Shaping a minibinder against an ESX-1 secretion-associated protein

The surface this binder covers is a largely helical face of an ESX-1 secretion-associated protein from Amycolatopsis, with nonpolar side chains, scattered polar and charged groups, and a loop alongside. The 65-residue minibinder lays two helices across it. All structures and binding outcomes here are computed predictions, not laboratory measurements.

Target sequence: MSLPDPFDPGPGQGYHVYPEKLRAAADTIAEAAGLLQNFAIVDLANVALGPYDLGLPGTATNLMPGLNGLGTVDRYNAAIDTIQRITAENSTQLAVLSAALGKAANHYEQLDQEAYERMKKLEGEIK

Starting binder, the first lead: QSAKAYSIMRNVMSSETEQAAETLEEEADKDDDDDDDDDEEEVSFIAIIISSIMSYLMDKYAKKL

Mutations are always in the binder, and each trial is compared with the current lead.

What follows from E16F in the first helix and E42N in the second? Computed binding goes down sharply, and the binder has no reliable placement. In the lead, binder Glu16 hydrogen-bonds to target Thr87 and Asn90, while binder Glu42 bonds to target Thr72 and forms a salt bridge with Arg75. Both acids go at once, so their effects cannot be separated.

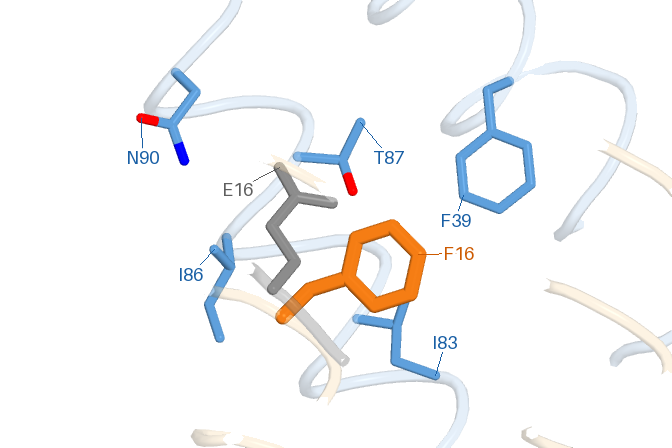
E16F near target Ile86, Thr87 and Asn90, with the old side chain gray, the new one orange and target residues blue. Throughout, dashed lines are the polar contacts of just the one model drawn; the text goes by what most predictions agree on, which may be fewer bonds.

How does the binder fare with M13R, L24V and E41I? It ranks far worse, with no dependable pose. Binder Met13 had rested on target Phe39 and binder Leu24 on target Arg75 and Ala79, while binder Glu41 was peripheral. A charge beside nonpolar Phe39 may be costly, as may valine's shorter reach.

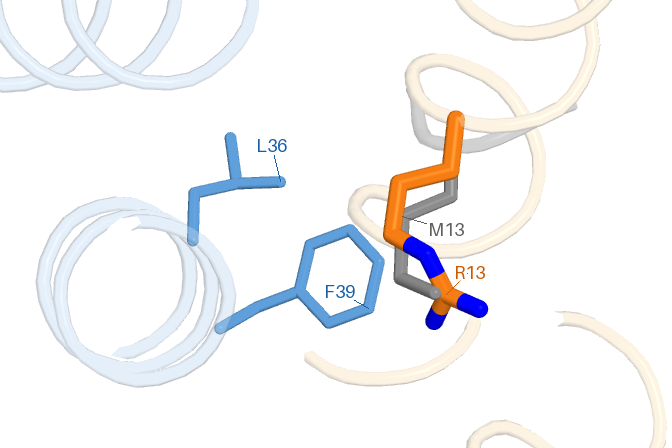
M13R beside target Leu36 and Phe39.

What do A5V, E42S and Y61F do together? Computed binding is about unchanged, though the pose shifts. Binder Val5 adds contact with target Thr28, while binder Ser42 only grazes target Arg75. Lacking tyrosine's hydroxyl, binder Phe61 loses the hydrogen bonds to target Asn38 and Asp43 but stays against Leu35 and Phe39. Those bonds appear dispensable in this combination.

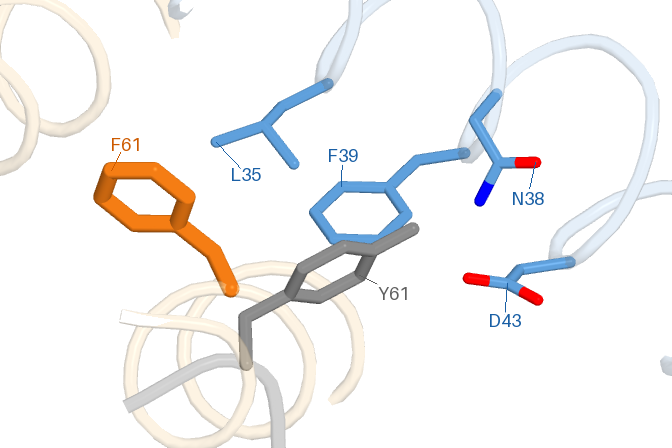
Y61F among target Leu35, Asn38, Phe39 and Asp43.

What comes of K4Q, E16Q and E42P? The modelled interaction gets weaker, and the pose becomes uncertain. Binder Lys4 had hardly reached target Thr28, and glutamine at 16 can still form hydrogen bonds. Proline at 42 is a plausible cause, since it removes the polar links to target Thr72 and Arg75 and tends to disrupt helices.

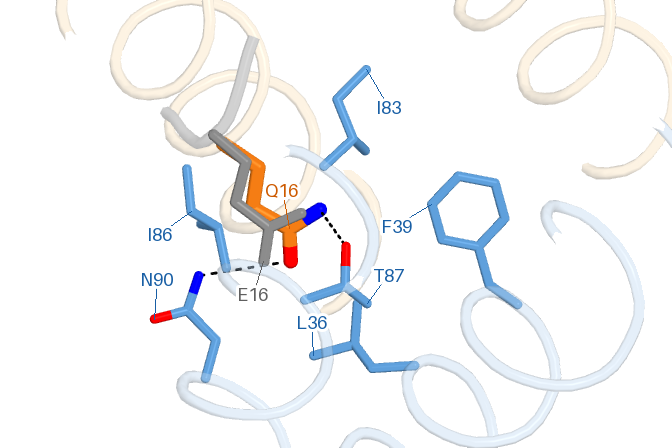
E16Q near target Ile86, Thr87 and Asn90.

Where do I8Y, E27S and I46K leave the design? It ranks much worse and finds no settled position. Binder Ile8 had fitted against target Ile29 and Ala32, and binder Ile46 against target Arg75 and Tyr76; binder Glu27 had no lasting contact. Tyrosine may crowd the first site, and lysine may be repelled by Arg75.

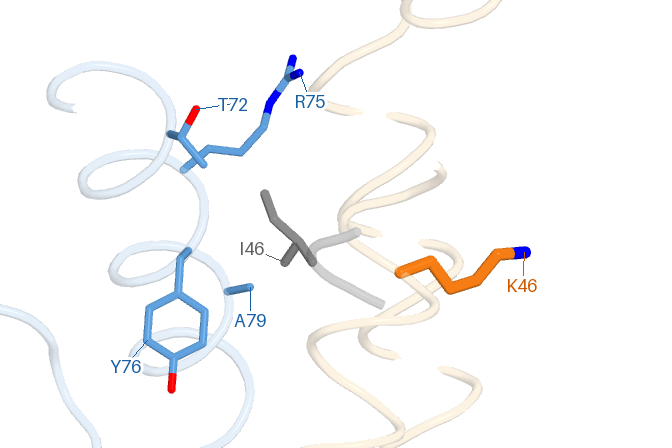
I46K, laid onto the earlier pose, near target Thr72, Arg75 and Tyr76.

What is the effect of S2K with I8F? The modelled interface deteriorates greatly, leaving no trustworthy pose. Lysine replaces binder Ser2, which hydrogen-bonded to target Glu31, and another ring replaces binder Ile8. The space beside target Ala32 may be too tight for an aromatic side chain.

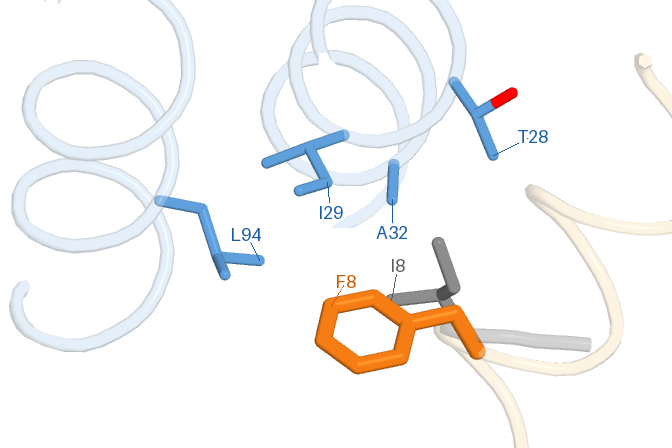
I8F near target Thr28, Ile29, Ala32 and Leu94.

What about S2K with E42L and I46Y? Computed binding holds roughly level. Binder Lys2 merely brushes target Glu31, while binder Leu42 and Tyr46 lie against target Arg75, giving up the links to Thr72 and Tyr76 respectively. Since S2K is tolerated here, I8F is the likelier cause of the previous drop.

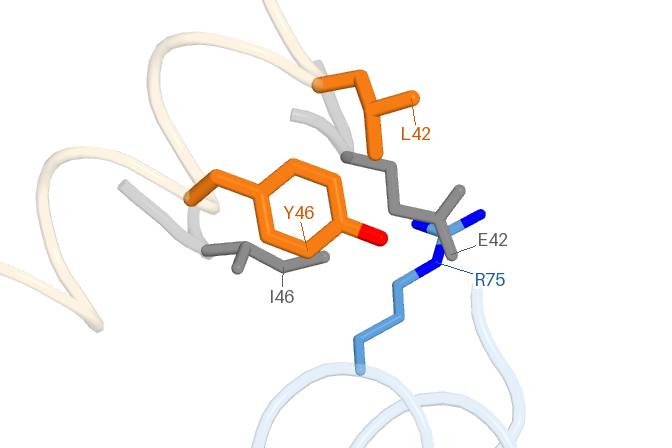
E42L and I46Y beside target Arg75, with the old binder laid onto the new pose.

How do V12M and I53T, one in each helix, play out? The modelled interaction gets much stronger, and this becomes the current lead. Binder Met12 keeps target Asn90 and trades Leu36 for Leu94, plausibly through its long, flexible side chain. The smaller binder Thr53 keeps target Val47 but leaves Tyr76, which binder Ile49 now meets. Neither mutation can be credited alone.

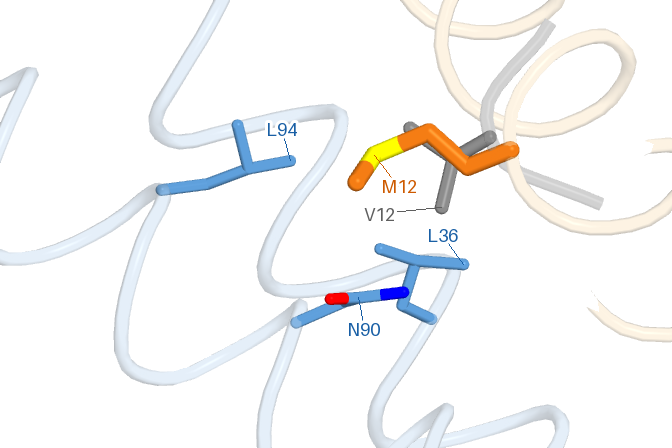
V12M among target Leu36, Asn90 and Leu94.

What happens with I8H, M12Y and F45I? Computed binding falls steeply, and no pose is convincing. Rigid rings replace binder Ile8, beside target Ala32, and binder Met12, beside target Asn90 and Leu94; either may fit poorly. The binder also loses the Phe45 ring that covered target Met64, Leu67 and Thr72.

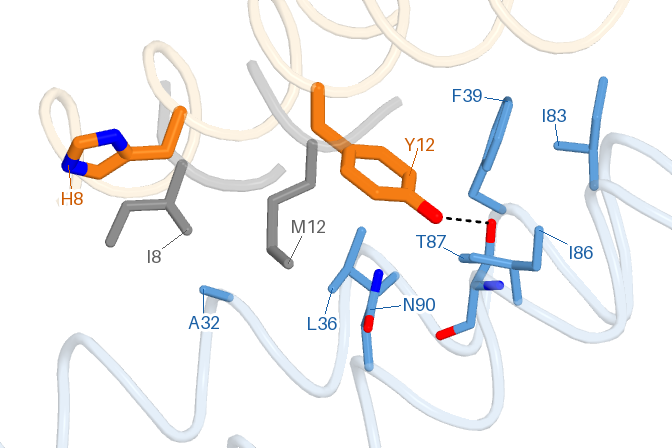
M12Y and I8H near target Ala32, Leu36 and Asn90.

How does the pair M9I and E42R rank? Far worse, with the binder's placement unresolved. Binder Met9 had spanned target Leu35, Leu36 and Phe39, which branched isoleucine may not manage. Arginine at 42 would also turn an attraction to target Arg75 into a repulsion.

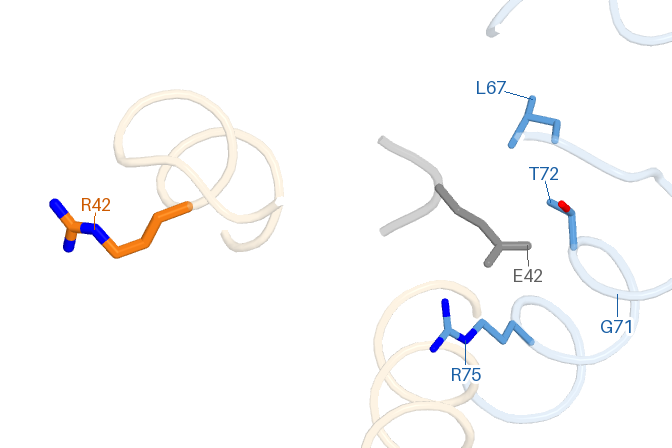
E42R, laid onto the earlier pose, near target Leu67, Thr72 and Arg75.

What results from E16A, E27D and I49L? The modelled interface improves, and all three mutations enter the current lead. Binder Ala16 gives up the hydrogen bonds to target Thr87 and Asn90 but still touches Ile86. Binder Asp27 just reaches target Arg75, and binder Leu49 stays on target Tyr76. A small residue at 16 may let the helix settle, as binder Ala20 now meets target Thr82.

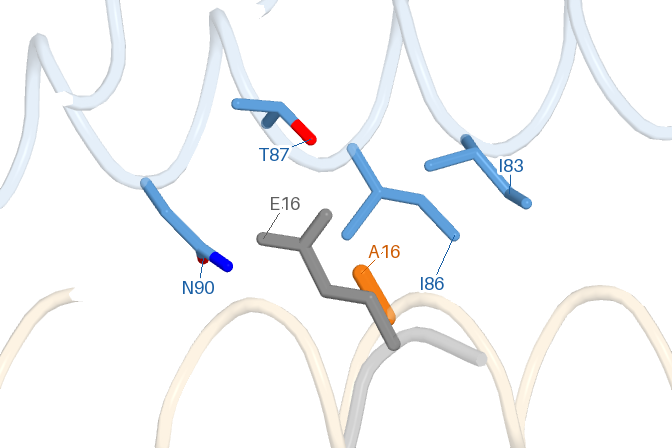
E16A near target Ile83, Ile86, Thr87 and Asn90.

What changes with A5W, E42M and T53V? Computed binding goes down a long way. Binder Trp5 gains a hydrogen bond to target Glu31 and touches Leu35, but binder Ser2 loses Glu31 and binder Met9 loses target Phe39. Binder Met42 lacks glutamate's polar bonds, while binder Val53 keeps target Val47. Since position 42 has tolerated leucine, displacement by the bulky tryptophan seems the better explanation.

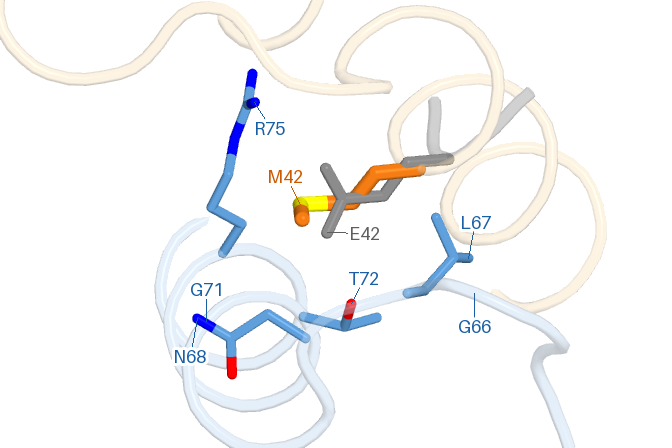
E42M near target Leu67, Thr72 and Arg75.

How does the second helix respond to D39P, E41M and I46G? The modelled interaction gets far weaker. Binder Pro39 loses the salt bridge to target Arg75, and binder Gly46 has no side chain to cover target Thr72, Arg75 and Tyr76. Binder Met41 stays peripheral, and binder Glu42 slips off Thr72. Proline and glycine may also loosen the helix.

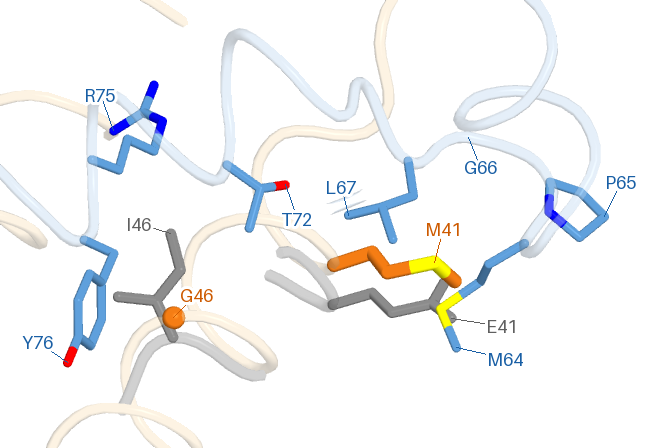
I46G and E41M near target Met64, Pro65, Thr72, Arg75 and Tyr76.

What do M13Q, T23E and D29K bring? Computed binding goes up, making this the current lead. Binder Gln13 keeps methionine's contacts with target Leu36, Phe39 and Thr87 and adds a hydrogen bond to Thr87. An uncharged amide seems suited to this border between nonpolar and polar surface. Binder Glu23 only skims target Thr82 and binder Lys29 has no stable contact, though either could contribute.

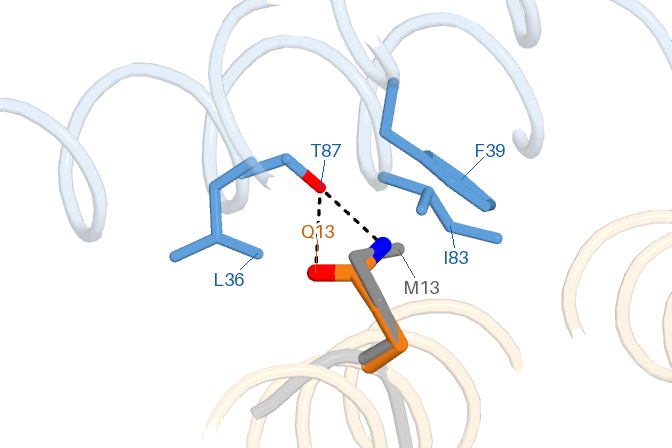
M13Q among target Leu36, Phe39, Ile83 and Thr87.

What is the outcome of Y6P with Y61R? The design ranks far worse. Binder Arg61 forms a salt bridge with target Asp43, but the ring's cover of Leu35 and Phe39 is gone, and binder Lys60 loses its own bridge to Asp43. Binder Pro6 touches target Leu35 yet may distort the first helix, whose Ser2 lets go of target Glu31.

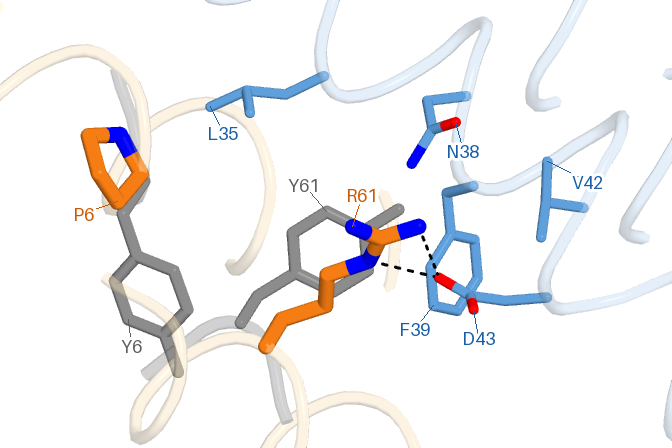
Y61R and Y6P near target Leu35, Phe39 and Asp43.

How do Q19A and Y61W compare with the lead? The modelled interface deteriorates. Binder Ala19 scarcely reaches target Ile86, where glutamine had rested. Binder Trp61 still covers target Leu35 and Phe39 and bonds to Asp43, but loses the hydrogen bonds to Asn38 and the Phe39 backbone. Its bulk may explain why binder Met9 leaves Phe39.

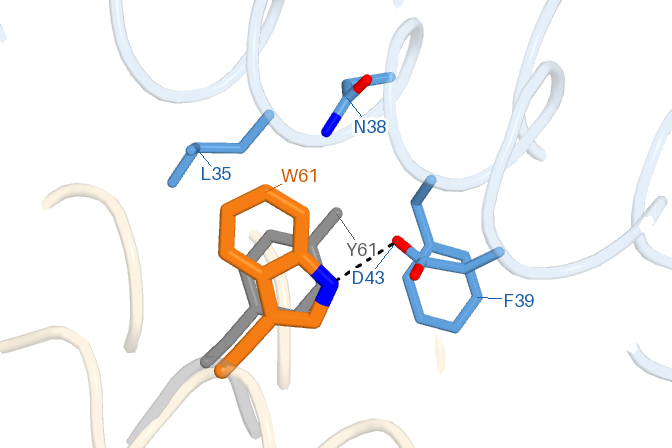
Y61W among target Leu35, Asn38, Phe39 and Asp43.

What follows from Q19V, E42L and I50L? Computed binding stays about the same, so the lead stands. Binder Val19 keeps target Ile86, and binder Leu50 trades target Tyr76 for Ile83. Binder Leu42 sits against target Leu67 and Thr72 without polar bonds, and binder Asp39 loses its bridge to target Arg75. Nonpolar contact may offset those losses.

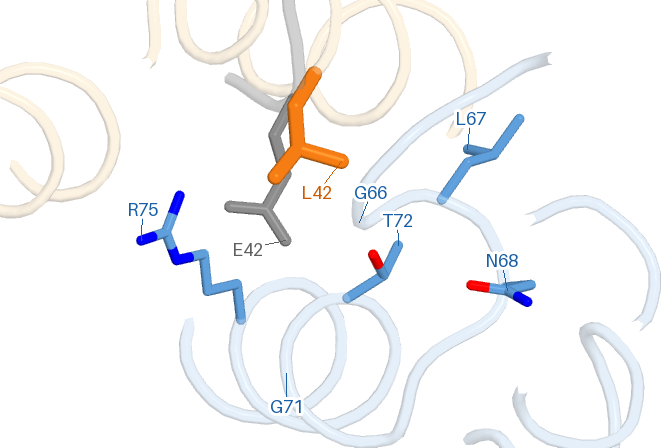
E42L near target Leu67, Thr72 and Arg75.

The best design carries V12M, M13Q, E16A, T23E, E27D, D29K, I49L and I53T. It ranks far better than the start, with a confidently predicted interface.

Final binder: QSAKAYSIMRNMQSSATEQAAEELEEDAKKDDDDDDDDDEEEVSFIAILISSTMSYLMDKYAKKL

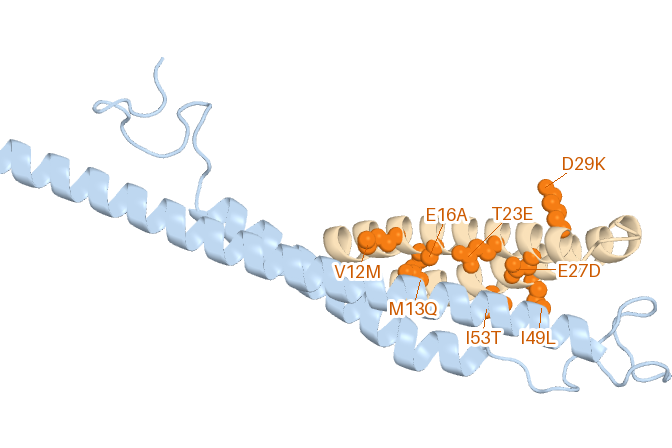
The final complex, with the target pale blue, the binder pale orange and side chains that differ from the start as orange spheres.

Most mutations were tested only in groups, so the preferences are inferred. On the first helix, the predictions favor compact residues at 5 and 8 against target Ala32, methionine at 9 over target Leu35, Leu36 and Phe39, and methionine at 12 reaching target Leu94. They favor glutamine at 13 for target Thr87 and alanine at 16 beside target Ile86.

On the second helix, they favor phenylalanine at 45 against the target loop, sizeable nonpolar residues at 46, 49 and 50 around target Tyr76, threonine at 53 by target Val47, and tyrosine or phenylalanine at 61 over target Phe39. Binder Lys60 pairs with target Asp43, and binder Asp31, Asp39 and Glu42 with target Arg75, although serine or leucine at 42 is tolerated in some combinations. The predictions argue against rings at 8, 12 and 16, tryptophan at 5 or 61, positive charges at 13, 42, 46 and 61, and proline or glycine in the contacting helices.